The target was the bacterial chaperone NapD: MDISGLIIDTQEGAMDRVAAAVAALDGVEILRTVEPSRLLALVEADGIDPSMQLTEQIWAIPGVAAINLTCHYHDVEGDDDRRAGGAASLVDRIAPGRR

The starting binder was a nanobody, numbered here sequentially along its chain: QVQLQESGGGLVQPGGSLRLSCAASGSIFSIYIMGWYRQAPGKQRELVAAITSSGLTNYADSVKGRFTISRDNAKNTVYLQMNSLKPEDTAVYYCTAWTWRTLRFYWGQGTQVTVSS

Predicted starting complex, target first:
Amino acid sequence: MDISGLIIDTQEGAMDRVAAAVAALDGVEILRTVEPSRLLALVEADGIDPSMQLTEQIWAIPGVAAINLTCHYHDVEGDDDRRAGGAASLVDRIAPGRR
Amino acid sequence: QVQLQESGGGLVQPGGSLRLSCAASGSIFSIYIMGWYRQAPGKQRELVAAITSSGLTNYADSVKGRFTISRDNAKNTVYLQMNSLKPEDTAVYYCTAWTWRTLRFYWGQGTQVTVSS
């Protein structure tokens, strides 16, 4: 299980279009938008390679101008307990109150 | 750590073409998302084009249809083919590399492109 917090910067005027495309990706959740052109998103995937593939899909979205990683949590076992402790804790650090 | 060296910039007339190259060294090139940003005097730096490790591309609206980004993983090189150049394309062009594994943007020193009659 990999969980990554991303800051996604968009081109001028592209935030709604990029937000819609990001929200459509399996394993990606928009946690908040920051005007005028920034999204905070959470990428959750089963392993390092799927996480990288999702991030590359985001890079290919028309209107994306930059991606920066704010945090990364990696759990090699995929235990269900990680969701109660690790993933919930990460979401609270990135977007307090997002639960 | 990756090091990036741009080449191919210069002076060109409107309507002309240039091909920028960026040679990467120091790390495994094939895992990087490669890109080109540009900064004109008095303007903020903007994305021109990006190409993922798998070959997916993203272009700024202002260059779509005129510019083509490509990569050659065997030569550790990314290219920007710039056709139908306009005066507003005048800028310093920076090669960039990004990978999920290092969490860092790497930047070249930049190469000047000037489109003027």

The site comprised a helical face of the target, including M52, T55, E56, W59 and A60, the following loop, and the strand from A65 to L69. No experiment stands behind these structures or binding outcomes; all are predictions.

## Candidate 1: I33V+W100Y

I33, in the binder's CDR1, lay against target E56 and W59, while W100, in CDR3, covered target I48, S51, M52 and H72. Introducing I33V+W100Y sharply lowered predicted affinity. No reliable pose emerged. Both side chains shrank, perhaps weakening two patches at once.

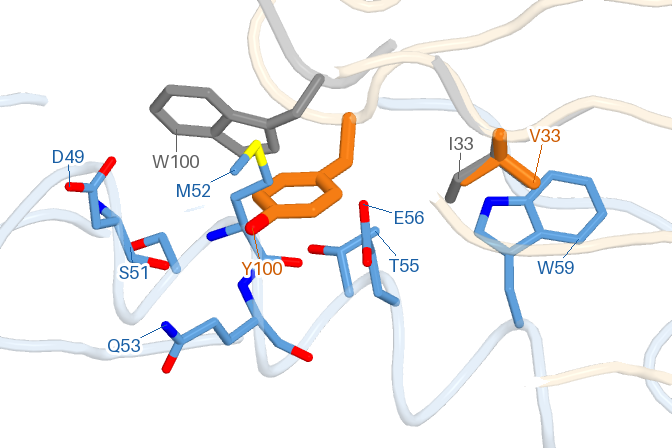
I33V+W100Y overlaid on the earlier pose near target M52, E56 and W59, with old side chains gray, new ones orange and target residues blue. Here and below, any dashes link polar atoms that lie close in one sampled model; only those that persist from model to model count as bonds in the text.

## Candidate 2: I33L+N58S+F105L

Binder I33 and CDR3's F105 both touched target W59, and CDR2's N58 hydrogen-bonded to the target backbone at W59, I61 and V64. The binder bearing I33L+N58S+F105L fell far below the starting design in the predictions. Its placement was uncertain. Serine may be too short for those bonds, though any of the replacements could have been responsible.

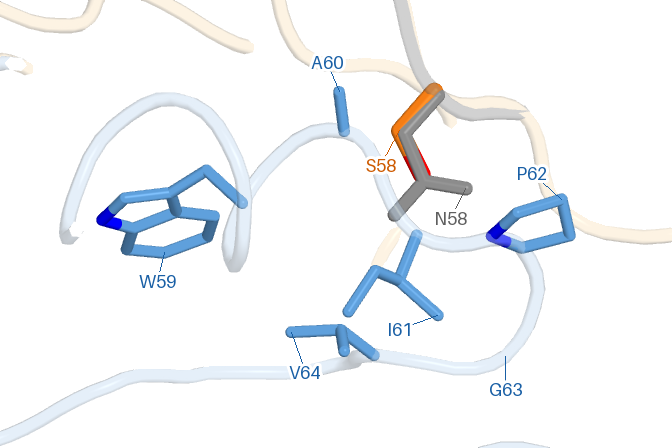
N58S overlaid on the earlier pose beside target W59, I61 and V64.

## Candidate 3: W100F+L103F

Binder W100 covered the patch around target I48 and M52, and L103, also in CDR3, touched target L69. Computationally, the binder carrying W100F+L103F bound more favorably and became the best design so far. F100 kept the tryptophan's partners and added target S4 and T55, while F103 reached target H72 as well as L69. The two rings may together have fitted this largely nonpolar surface better.

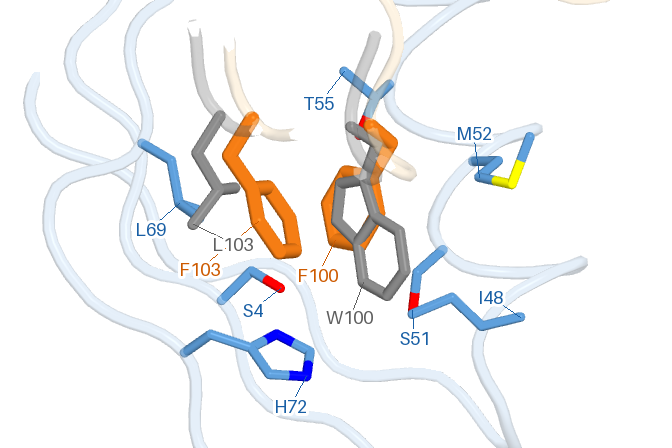
W100F+L103F among target I48, M52, T55, L69 and H72.

## Candidate 4: L56R+F105L

The binder's CDR2 residue L56 rested on target A60, and F105 on target W59. In the model, L56R+F105L seemed highly unfavorable to binding. With no dependable pose, I could only suspect the charge introduced beside alanine, the missing aromatic ring, or both.

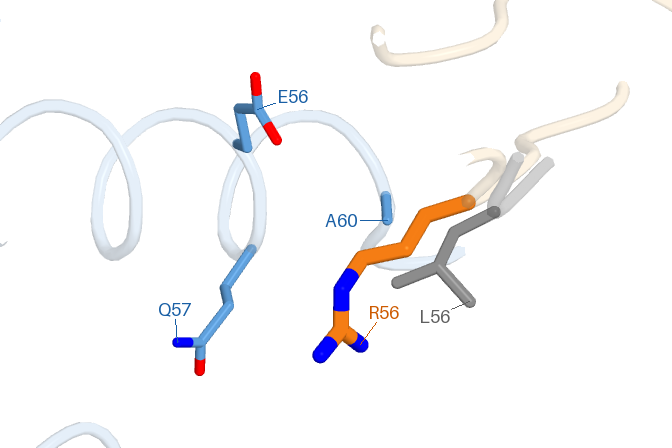
L56R near target E56, Q57 and A60.

## Candidate 5: T52S+W98Y+T99D

Binder T52, in CDR2, met target E56. In CDR3, W98 lay against target T55 and W59, and T99 grazed target M52. Introducing T52S+W98Y+T99D greatly reduced predicted affinity. The complex was unresolved, and a carboxylate near methionine was only one possible cost.

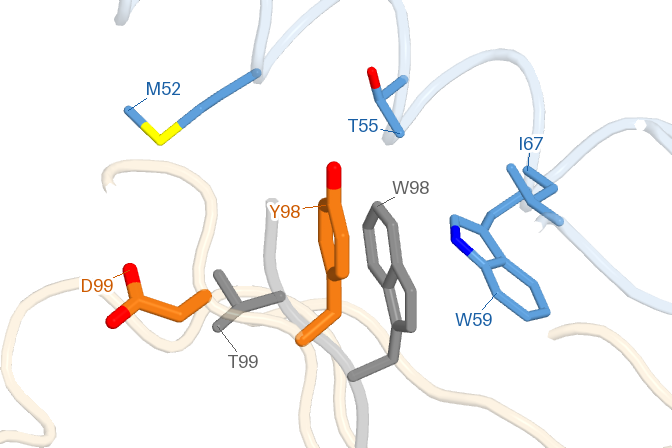
W98Y and T99D near target M52, T55, W59 and I67.

## Candidate 6: N58L+F105S

Binder N58 bonded to the target backbone at W59 and V64, and F105 leaned on the W59 side chain. The binder bearing N58L+F105S was predicted to underperform the best design so far by a wide margin. No convincing pose formed. Leucine's side chain cannot hydrogen-bond and serine offers little nonpolar surface, so either loss might have mattered.

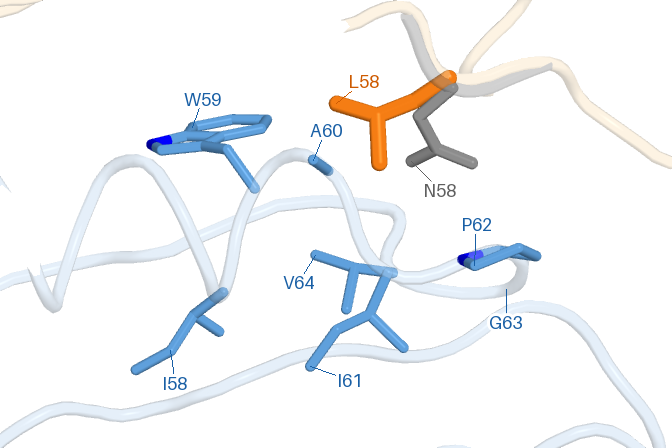
N58L overlaid on the earlier pose beside target residues I58 to V64.

## Candidate 7: S53R

Binder S53, in CDR2, hydrogen-bonded to target E56. Computationally, the binder carrying S53R bound less favorably than the best design so far. Arginine bonded to that glutamate only through its backbone, forming no salt bridge. Binder S54 gained a bond to the same residue, but binder I33 lost touch with it and W98 left target W59. The long side chain probably disturbed the neighboring fit.

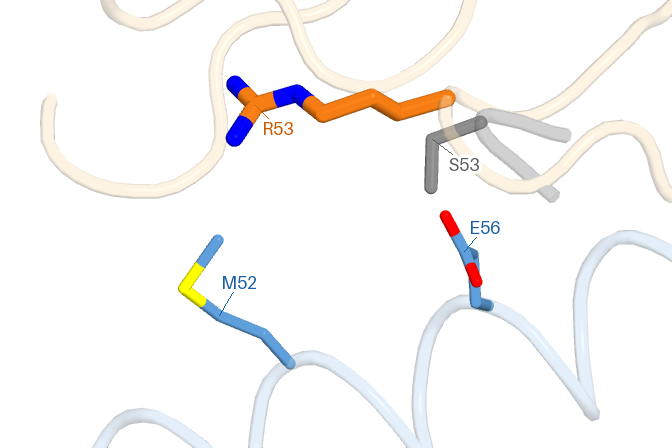
S53R beside target M52 and E56.

## Candidate 8: W98F+T99V+F105W

Binder W98 and F105 both contacted target W59, with W98 also on target T55 and T99 skimming target M52. It seemed from the prediction that W98F+T99V+F105W was strongly detrimental. No trustworthy pose explained why, but keeping both positions aromatic was not enough.

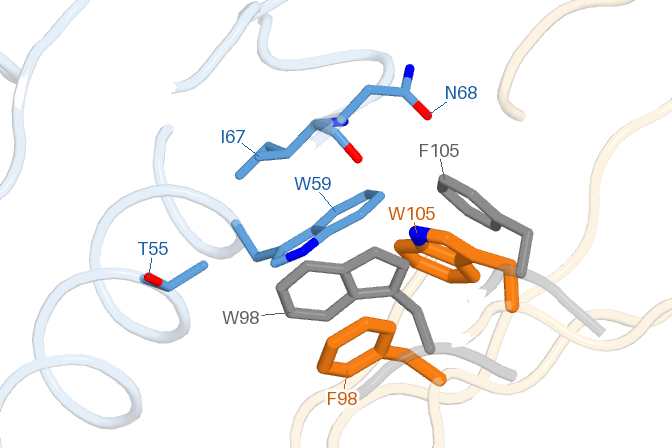
W98F and F105W overlaid on the earlier pose near target T55, W59, I67 and N68.

## Candidate 9: S53I+L56G+F105D

Binder S53 bonded to target E56, while L56 and F105 covered target A60 and W59, respectively. Introducing S53I+L56G+F105D caused a large drop in predicted affinity. The binder found no settled position, plausibly because a hydroxyl and two hydrophobic side chains vanished together.

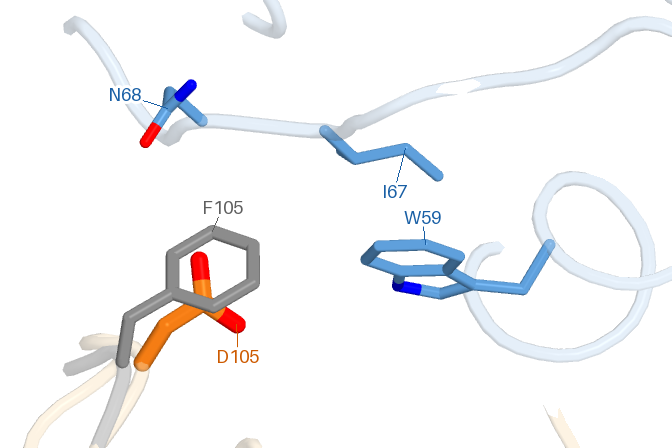
F105D near target W59, I67 and N68.

## Candidate 10: W98Q

Binder W98 lay against target T55 and W59. The binder bearing W98Q far outperformed the best design so far in the predictions and took its place. Glutamine hydrogen-bonded to target W59 and to the backbone of target I67, bridging helix and strand. Binder Y32 also settled against target M52, T55 and E56, although a few contacts elsewhere disappeared. A slim amide apparently suited this spot better than a bulky ring, consistent with the earlier tyrosine and phenylalanine combinations.

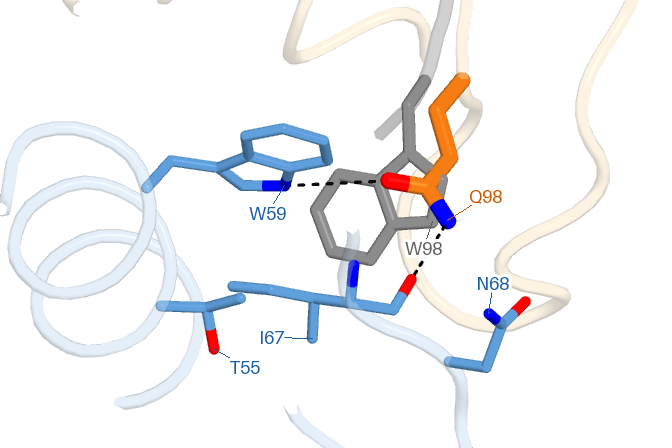
W98Q among target T55, W59, I67 and N68.

## Candidate 11: Y32L+F100Y+F103L

Binder Y32, in CDR1, now touched target M52, T55 and E56 and hydrogen-bonded to target W59. Binder F100 covered target I48, S51, M52 and T55, and F103 spanned target L6, T55 and I67 to L69. Computationally, Y32L+F100Y+F103L bound more favorably, and all three replacements were carried forward.

L32 kept the helix contacts except target W59. Y100 retained target I48 and M52 and bonded to target D49, while the restored L103 met target M52, T55 and L69. The backbones of binder S53 and S54 also bonded to target E56. Smaller leucines may have let the loops seat better, but no replacement could be credited alone.

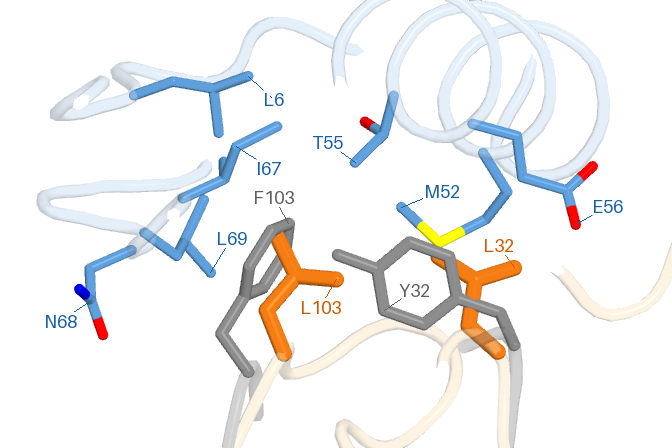
Y32L and F103L near target L6, M52, T55, E56 and L69.

## Candidate 12: N58Q+Y100V

Binder N58 bonded to the target backbone at W59, I61 and V64, and Y100 engaged target I48, D49 and M52. In the model, N58Q+Y100V appeared very unfavorable to binding. Neither new residue held a stable contact, and binder F105 lost target N68. Glutamine's extra methylene may have misplaced the amide, though valine's contribution could not be separated.

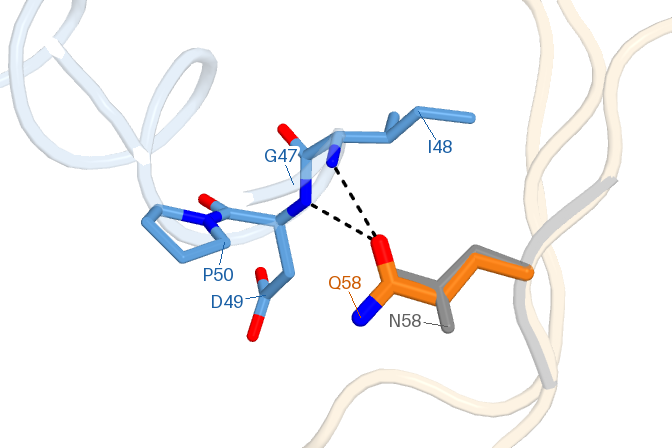
N58Q near target G47, I48, D49 and P50, with the old binder overlaid on the new pose.

## Candidate 13: Y100N

Binder Y100 lay against target I48 and M52 and bonded to target D49. Introducing Y100N left predicted affinity about the same, and tyrosine was kept. Asparagine merely brushed target M52, and binder L47 lost contact with target W59. The ring and its hydrogen bond therefore looked dispensable here, pointing toward N58Q as the likelier problem in the previous candidate.

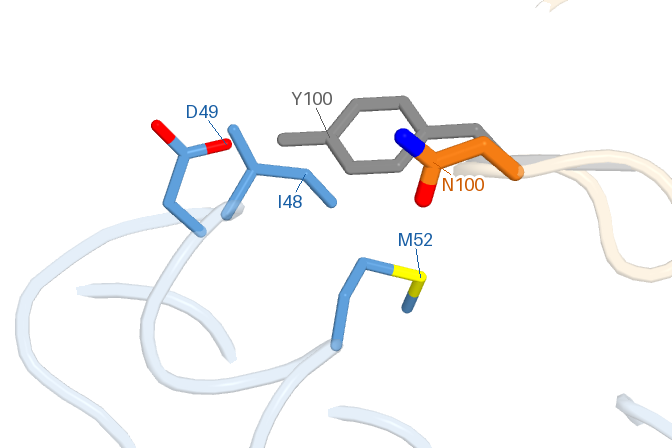
Y100N beside target I48, D49 and M52.

## Candidate 14: L56S+T102I

Binder L56 rested against target E56 and A60, and CDR3's T102 grazed target L69. The binder bearing L56S+T102I was computed to underperform the best design so far. Isoleucine remained peripheral, while serine hardly reached target A60. Binder S54 lost its bonds to target E56, and N58 lost contact with target A60, suggesting that leucine had helped seat CDR2.

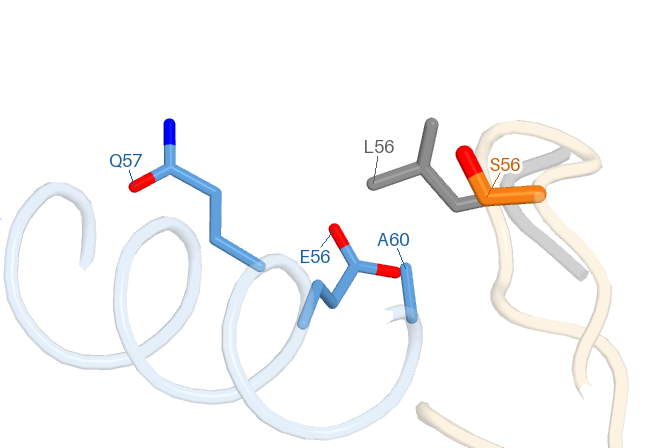
L56S near target E56, Q57 and A60.

## Candidate 15: T57R+L103Y

Binder T57, in CDR2, skimmed target A60, and L103 touched target M52, T55 and L69. Computationally, the binder carrying T57R+L103Y bound less favorably. Arginine stayed marginal. Tyrosine left target M52, reached target L6 and I67, and bonded to target T55, but the contacts of binder Y100 with target D49 and binder F105 with target N68 disappeared. Since phenylalanine had been tolerated at 103, the hydroxyl, the changed surroundings or the arginine might have been responsible.

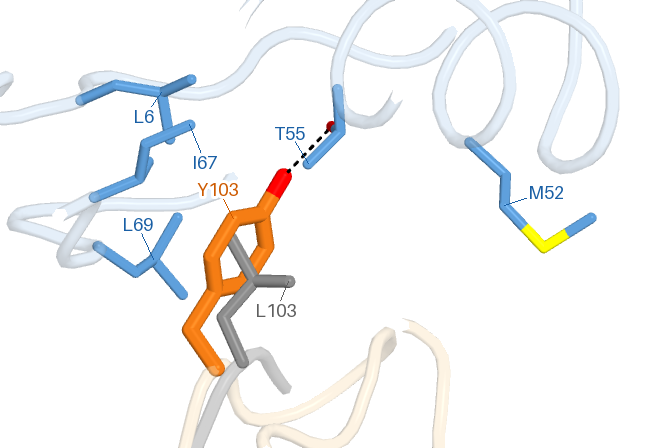
L103Y among target L6, M52, T55, I67 and L69.

## Candidate 16: I33V

Binder I33 touched target W59. By prediction, I33V seemed inconsequential for binding, and isoleucine stayed. Valine kept that contact, while binder T52 gained a bond to target E56 and S53 lost its backbone bond there. Both halves of the first candidate had thus been tolerated in later designs, so its result probably reflected their combination or the starting background.

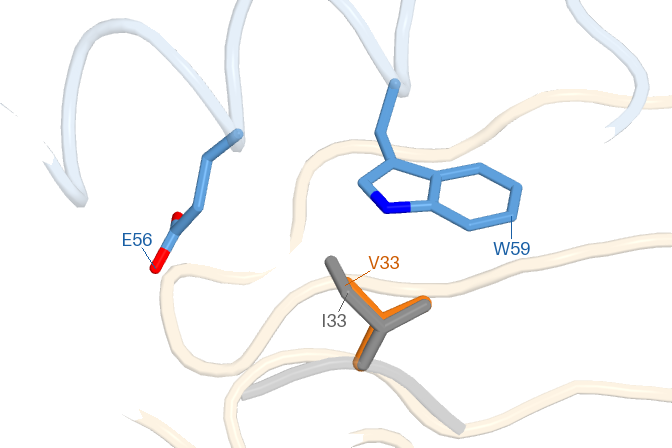
I33V beside target E56 and W59.

## What the predictions favored

The best design overall was candidate 11, which carried Y32L+W98Q+W100Y relative to the start and was predicted to bind far better, with a confidently modelled interface: QVQLQESGGGLVQPGGSLRLSCAASGSIFSILIMGWYRQAPGKQRELVAAITSSGLTNYADSVKGRFTISRDNAKNTVYLQMNSLKPEDTAVYYCTAQTYRTLRFYWGQGTQVTVSS

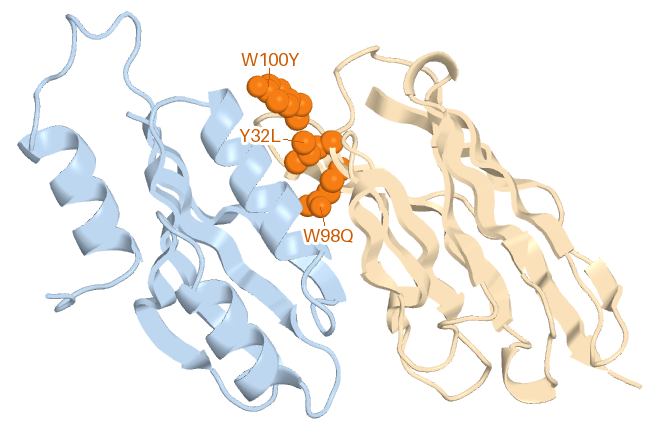
The final complex, with the target pale blue, the binder pale orange and side chains differing from the start as orange spheres.

The predictions favored surrounding target W59 with nonpolar binder side chains at 33, 47, 50 and 105, and placing glutamine at 98 to bond to both that tryptophan and the target strand. W98Q was the clearest single gain. Binder N58 and framework Y37 bonded to target backbone, small polar residues at binder 53 and 54 engaged target E56, and leucines at binder 32, 56 and 103 covered the helix and target L69. Binder 100 was more permissive, as was the choice of isoleucine or valine at 33.

The predictions argued against a bulky ring at binder 98, arginine at 53 and, less directly, shrinking 56. Every candidate that replaced binder N58 or F105 fared far worse, which favored keeping both, although neither was ever changed alone.